Designing a nanobody against the flavodoxin family protein BilS

The target is BilS, a flavodoxin family protein from Neglectibacter timonensis. The site combines a loop with neighboring helical surfaces, and the binder is a 116-residue nanobody (VHH). Every complex here is a computer model, so structures and outcomes alike are predictions rather than measurements.

Target sequence: MKAYKYSIVYSSRTGNTEFLARAIREALPQESCEYFGPAERRALKSSLLFIGFWTDKGACDSDTSLFLNAVHNKRIFLFGTAGFSGNDSYYEAILTQVKELIDPSNRILGAFLCQGKMPAPVRRRYEELLRQNPGDSKVRQLLENFDRAADHPNAADCEALLRCVEQALKKF

Starting nanobody: QVQLQESGGGLVQAGGSLRLSCVASGRTDDLYNFVWFRQAPGKERKFVAAIRDGGTYYAESVKGRFTISRDNAKNTVHLQMNSLKPEDTAVYYCHSIDDLLPQVYWGKGTQVTVSS

Structure prediction before any mutation:
């Protein structure tokens, strides 16, 4: 078992990703946490980085994207949130795009995505789509998903996240 | 609901150039990230280049030789490929994600063959 110092960097618009970030910090030795918060150069002193993003336009948010440009020669655990659950190819596609932003000098130890509550403008967009085509059952299902997402991230999401973190740390 | 169609592939000699195009049609309002992947025979699909809000990104093997660009008026993304090498031979795929309707889109691909 190796004793390493770590930093947790996250970008969060609605609190989803911050919730996951706090669960990671609470599960790890807090005295070993060198930085916790939004992207800053201070986080780069740690050899182990937990990097949290929210999904924006099919990839990670722009603050995460910018921070990744500065990350080199690190061990990385990625975590994040998206508005839709149960679509494995969707999560895989998002993670694939995010991983391509990461310089090859880094080692990705693991990654985790879960559902998170969606901002109100998304619901308004679904409502507009339904007004344009009231018989569209797919859009109705997306509205139902929006409402279910309000309960995420939750304790079960954190348990799944921490299992992934535990497995990733065995590789560290 | 969305279709991606690649064009511009072909046979070219090493050192030559090609320009690929990817035209997006259908409900494209929420497609902000476009990616080119390529797949050589018997190999896994690999990242080539991406264009998104805030910038462009390239695989190390193509930096300085390939340029991705976007014409929003025509819903078209281009991949300018210069100084082509035989190892660039592959089927090139256009890729995008709509995270509002959660849909993953792939084009059918366009063949690029670089002869020695």
């Amino acid at each position: 078992m190796k004793a390493y110092k770590y930093s947790i960097v996250y970008s969060s618009r609605t609190g989803n990703t911050e919730f996951l970030a706090r669960a990671i910090r609470e599960a790890l030795p807090q005295e070993s946490c060198e930085y916790f918060g939004p992207a800053e150069r201070r986080a780069l002193k740690s050899s182990l980085l937990f990097i949290g993003f929210w999904t924006d336009k099919g990839a990670c948010d722009s603050d995460t994207s910018l921070f990744l440009n500065a990350v080199h020669n690190k061990r990385i655990f990625l975590f994040g949130t998206a508005g839709f659950s149960g679509n494995d190819s969707y999560y895989e596609a998002i993670l694939t795009q995010v991983k391509e932003l990461i310089d090859p000098s880094n080692r990705i130890l693991g990654a985790f995505l879960c559902q998170g509550k969606m901002p109100a403008p998304v619901r308004r967009r679904y409502e507009e789509l339904l007004r344009q085509n009231p018989g569209d059952s797919k859009v109705r299902q997306l509205l139902e998903n929006f409402d279910r997402a309000a309960d995420h991230p939750n304790a079960a999401d954190c348990e799944a996240l921490l299992r992934c973190v535990e497995q990733a740390l065995k590789k560290f | 609901q969305v279709q991606l169609q690649e064009s511009g592939g072909g046979l070219v000699q090493a050192g030559g150039s090609l320009r690929l195009s990817c035209v997006a049609s259908g409900r494209t309002d929420d497609l902000y990230n476009f990616v080119w992947f390529r797949q050589a025979p018997g190999k896994e699909r690999k990242f080539v280049a991406a264009i998104r809000d805030g910038g462009t990104y390239y695989a190390e093997s193509v930096k300085g030789r390939f340029t991705i660009s976007r014409d929003n008026a025509k819903n078209t993304v281009h991949l300018q490929m210069n100084s082509l090498k035989p190892e660039d031979t592959a089927v090139y795929y256009c890729h995008s994600i709509d995270d509002l309707l959660p849909q993953v889109y792939w084009g059918k691909g366009t063949q690029v063959t670089v002869s020695s």

Numbering runs sequentially along each chain, without an antibody scheme. At the start, the nanobody's CDR1 and CDR2 meet the target's loop at Lys57, while its framework rests on target Thr96 and Glu100. CDR3 stretches from that loop across the target helices bearing Tyr90 and Tyr126. Each candidate makes one substitution in the current lead, the best design so far.

Candidate 1. L100F probably leaves the binder holding the target far more tightly, going by the prediction. In CDR3, Leu100 packs against target Arg125 and Tyr126, with a backbone hydrogen bond to Tyr126. Phenylalanine keeps all of this and also reaches target Val122 and Leu129, although binder Leu101 loses touch with target Leu142. The broad, flat ring seems to cover this largely hydrophobic patch more fully. L100F is carried forward.

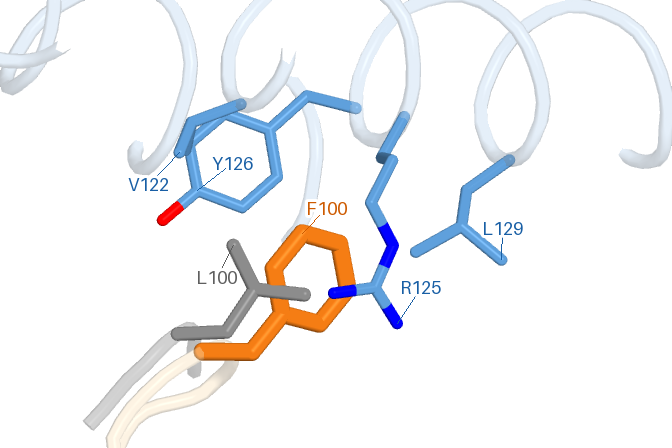
L100F, with the old side chain in gray, the new one in orange, and target Val122, Arg125, Tyr126 and Leu129 in blue. Here and below, any dashes link polar atoms that lie close in one sampled model; the text follows the consensus of the predictions, so the two can differ.

Candidate 2. For Y32R, the affinity prediction is a decline from the current lead. Both tyrosine and arginine pack against target Lys57 from this CDR1 position. Binder Asn33 and Asp53 gain contacts with target Gln97 and Lys57 respectively, but binder Asp99 stops packing on target Gly58 and Tyr90. A positive charge may be a poorer neighbor for lysine than an aromatic ring, so Tyr32 stays.

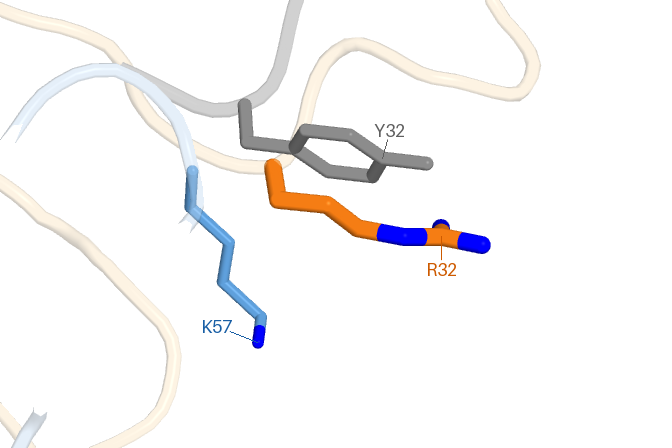
Y32R beside target Lys57.

Candidate 3. With F100S, binding drops sharply, per the model. No reliable pose emerges, so there are no new contacts to read. A small, polar serine presumably cannot replace the ring's packing across the target's Val122 to Leu129 patch.

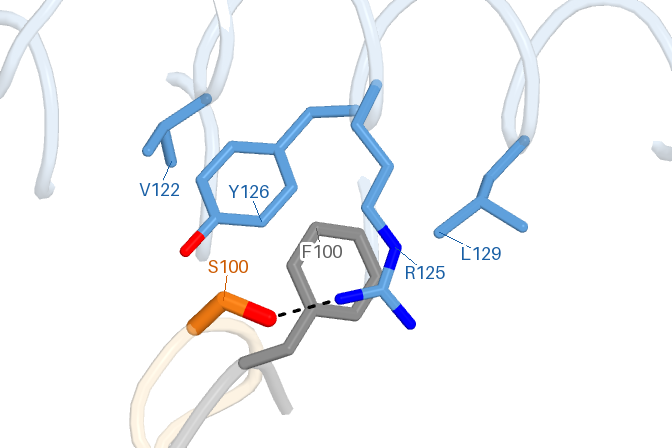
F100S with target Val122, Arg125, Tyr126 and Leu129.

Candidate 4. Note that F100M is expected to weaken the complex greatly. Methionine is hydrophobic, yet the model cannot place this binder with confidence. Greasiness alone appears insufficient here, perhaps because a flexible chain lacks the ring's rigid packing face.

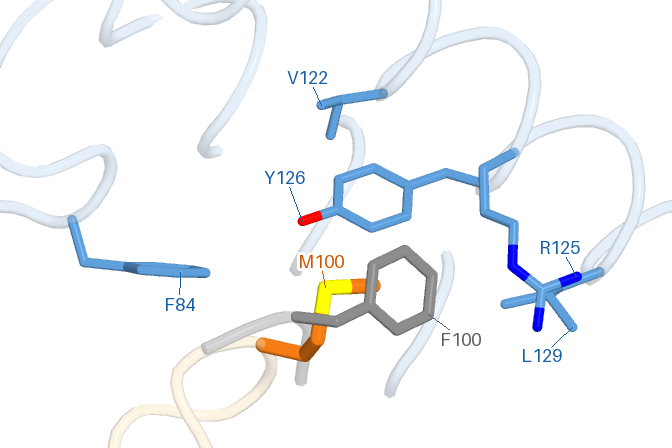
F100M with target Phe84, Val122, Arg125, Tyr126 and Leu129.

Candidate 5. Y32P probably leaves a binder with a much looser predicted grip. Proline still touches target Lys57, as tyrosine does. However, binder Asp30 loses its salt bridge to target Arg125, and binder Asp99 loses both its hydrogen bond and its packing with target Gly58. Proline restricts the backbone, so it may reshape CDR1 and disturb the adjacent CDR3.

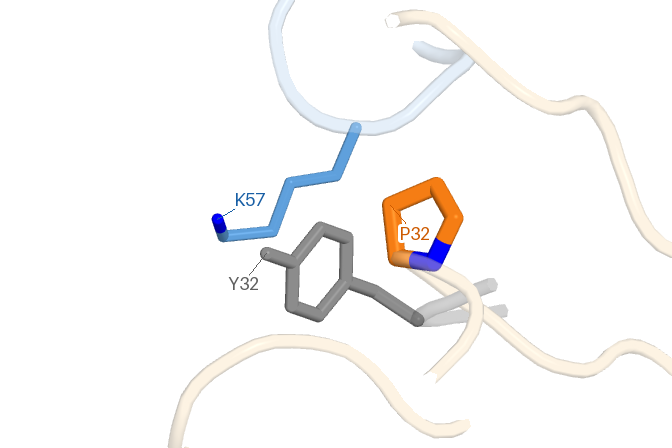
Y32P next to target Lys57.

Candidate 6. For F100W, predicted affinity falls well below the current lead's. Tryptophan keeps the aromatic character, but the modeled pose is too uncertain to interpret. Its double ring may be too large or the wrong shape for the space phenylalanine fills beside target Arg125 and Tyr126.

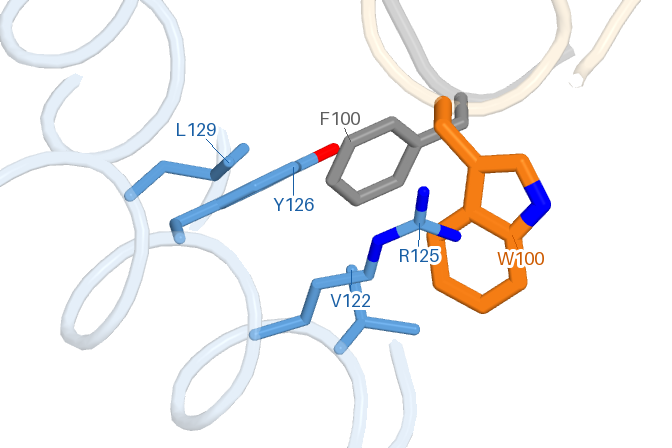
F100W with target Val122, Arg125, Tyr126 and Leu129.

Candidate 7. With D99G, binding holds about steady, per the model. In CDR3, Asp99 hydrogen bonds to the backbone of target Lys57 and Gly58 and packs on both, as well as on Tyr90. Glycine only grazes the loop. Binder Phe100 also loses its Val122 contact and its hydrogen bond to Tyr126, while binder Leu101 regains target Leu142. The contacts do not explain why so much loss costs so little. The lead keeps Asp99.

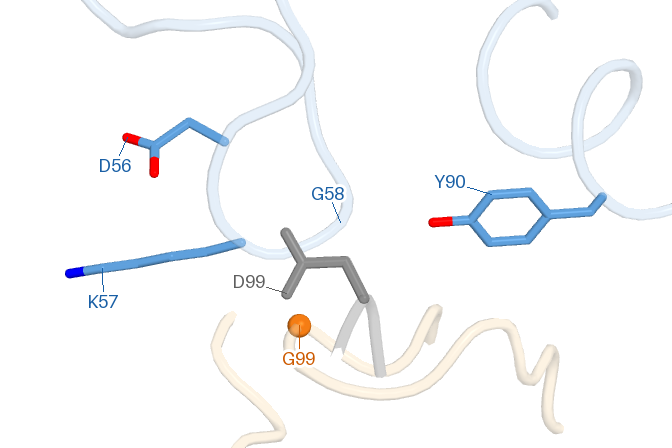
D99G with target Asp56, Lys57, Gly58 and Tyr90.

Candidate 8. V104Q is expected to weaken the complex substantially. Val104, late in CDR3, packs against target Tyr90 and Ala93. Glutamine trades this for a hydrogen bond to the backbone of target Ser89, and binder Asp99 loses its packing on target Gly58 and Tyr90. One polar bond seems poor compensation for a compact nonpolar fit against the helix.

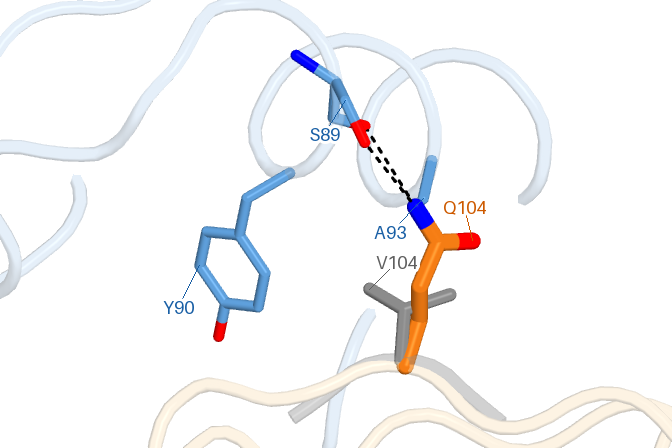
V104Q with target Ser89, Tyr90 and Ala93.

Candidate 9. D99R probably leaves the binder attached far less tightly, as modeled. The aspartate's bonds to the target loop give way to a complex with no dependable pose. Since glycine is tolerated, losing the acid is unlikely to be the whole cause. More plausibly, a long, positive side chain is unwelcome beside target Lys57.

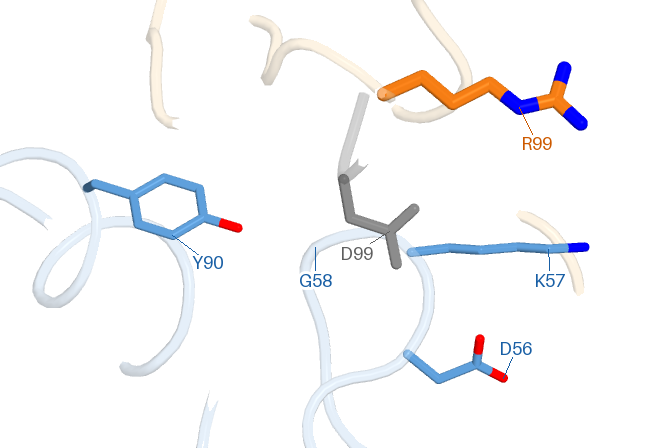
D99R with target Asp56, Lys57, Gly58 and Tyr90.

Candidate 10. For I97H, the affinity forecast is a steep decline from the current lead. Ile97 in CDR3 nestles among target Gly58, Tyr90, Ala93, Ile94 and Gln97, where loop meets helix. With histidine, the model finds no convincing arrangement. A polar ring likely fits this mostly nonpolar recess poorly.

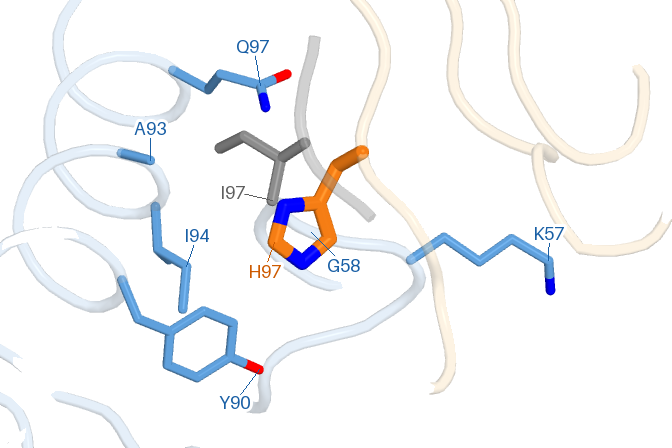
I97H with target Lys57, Gly58, Tyr90, Ala93, Ile94 and Gln97.

Candidate 11. With I97E, binding drops heavily, per the model, and the pose is again unresolved. Target Lys57 is nearby, but glutamate would probably have to bury its charge where isoleucine packs. Both failures at this position point toward a need for a hydrophobic side chain.

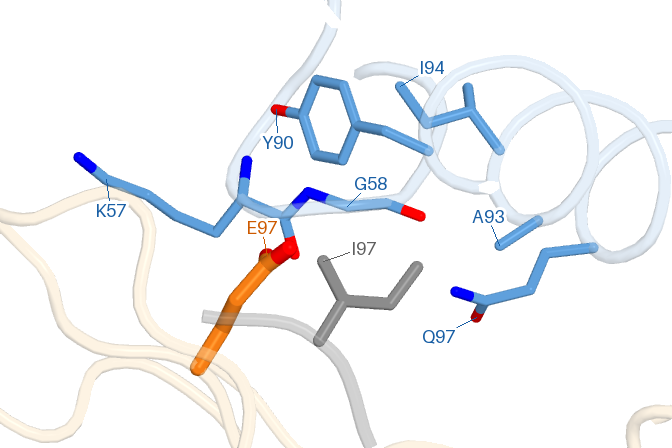
I97E with target Lys57, Gly58, Tyr90, Ala93, Ile94 and Gln97.

Candidate 12. R27P is expected to leave the complex about as strong as before. Arg27 in CDR1 lies near target Arg125, a like charge, whereas proline makes no lasting target contact. Removing that possible repulsion brings no clear benefit, perhaps because water screens it at the edge of the interface. Arg27 stays.

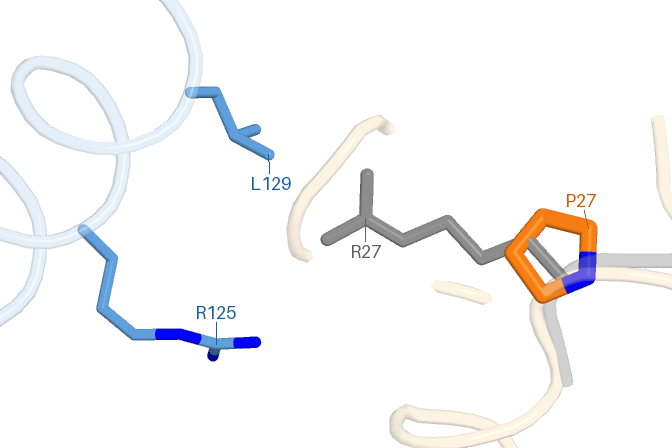
R27P with target Arg125 and Leu129.

Candidate 13. F100D probably leaves the binder much weaker in predicted binding. Aspartate could in principle pair with target Arg125, but no trustworthy pose results. As with serine, the likely problem is a short, polar group where the target offers a nonpolar surface.

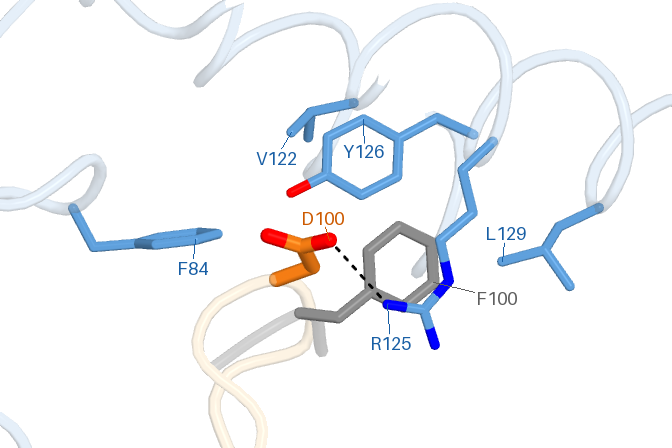
F100D with target Phe84, Val122, Arg125, Tyr126 and Leu129.

Candidate 14. For P102G, predicted affinity improves on the current lead. Pro102 in CDR3 packs on target Phe84 and Tyr90, while glycine only brushes those residues and Asn87. Meanwhile, binder Asp99 exchanges its packing on target Tyr90 for a hydrogen bond. With less direct contact at this position, the gain may come from a freer backbone that lets CDR3 settle. P102G joins L100F in the lead.

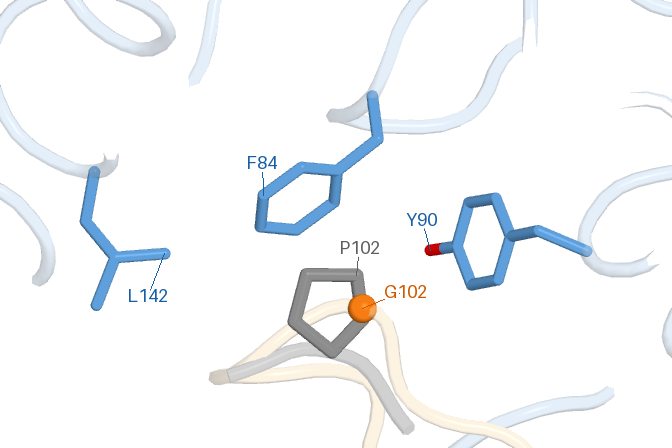
P102G with target Phe84, Tyr90 and Leu142.

Candidate 15. With G55R, binding rises, per the model. Neither glycine nor arginine makes a persistent target contact from this CDR2 position. Binder Asn33 now packs on target Lys57, while binder Asp99 ceases to. The effect may be indirect, and these shifts do not really account for it. G55R is carried forward too.

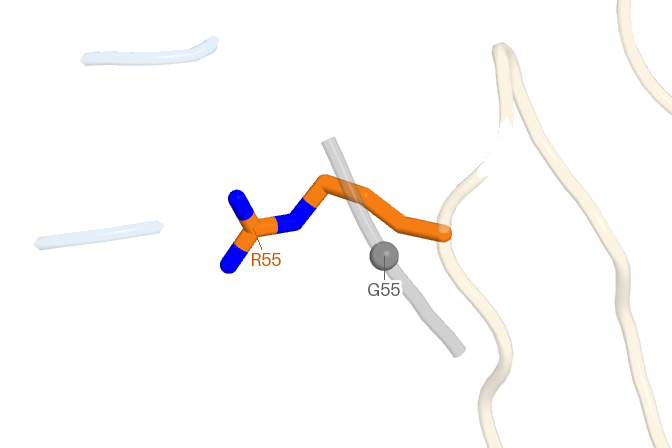
G55R, with no target residue close enough to be drawn.

Candidate 16. D99E is expected to leave the strength of the complex essentially unchanged. Glutamate keeps the hydrogen bonds to the backbone of target Lys57 and Gly58, adds one to that of Asp56, and packs along Thr55 through Gly58. Binder Arg52 also gains packing on target Gln97. However, the longer acid approaches the like charge of target Asp56, which may cancel the gains. Asp99 stays.

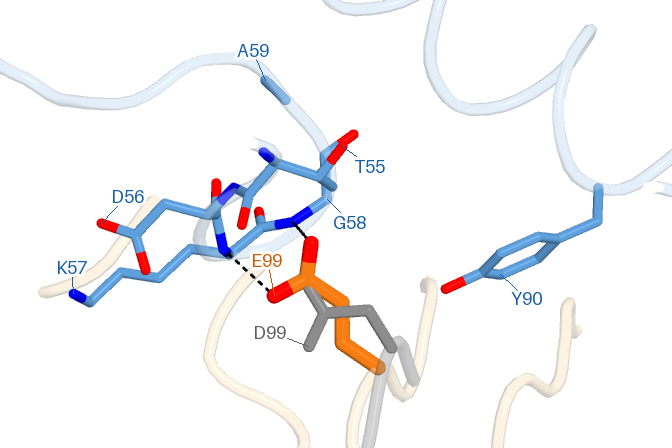
D99E with target Thr55, Asp56, Lys57, Gly58, Ala59 and Tyr90.

The best design overall is candidate 15, which carries L100F, P102G and G55R. It is predicted to bind far better than the starting nanobody, and its interface is modeled with confidence.

Final nanobody: QVQLQESGGGLVQAGGSLRLSCVASGRTDDLYNFVWFRQAPGKERKFVAAIRDGRTYYAESVKGRFTISRDNAKNTVHLQMNSLKPEDTAVYYCHSIDDFLGQVYWGKGTQVTVSS

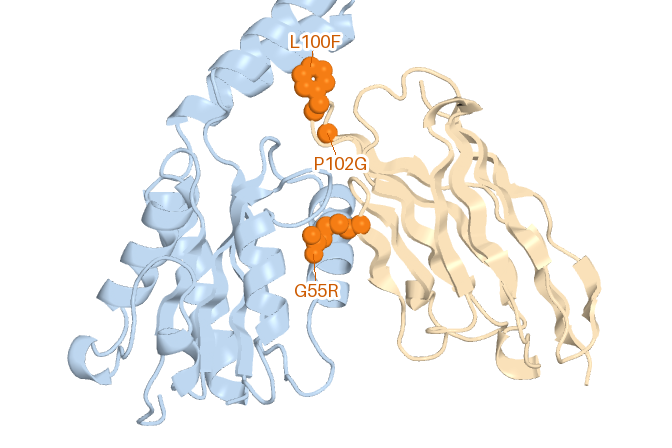
The whole final complex, with the target in pale blue, the binder in pale orange and the side chains that differ from the start as orange spheres.

So what does BilS want from a binder? The predictions favor nonpolar side chains of the right shape at three CDR3 positions. Phe100 covers target Val122, Arg125, Tyr126 and Leu129, Ile97 sits between target Gly58 and the Tyr90 helix, and Val104 rests on target Tyr90 and Ala93. Avoid polar or charged replacements at all three, and methionine or tryptophan at position 100.

Around target Lys57, the predictions favor binder Tyr32 over arginine or proline. Binder position 99 accepts aspartate, glutamate or glycine, but not arginine. Glycine at 102 and arginine at 55 help, apparently indirectly, while proline at 27 makes little difference. The salt bridges from binder Asp30 to target Arg125 and from binder Asp53 to target Lys57 remain in the final model, as does the framework packing, though none of these binder residues is tested by substitution.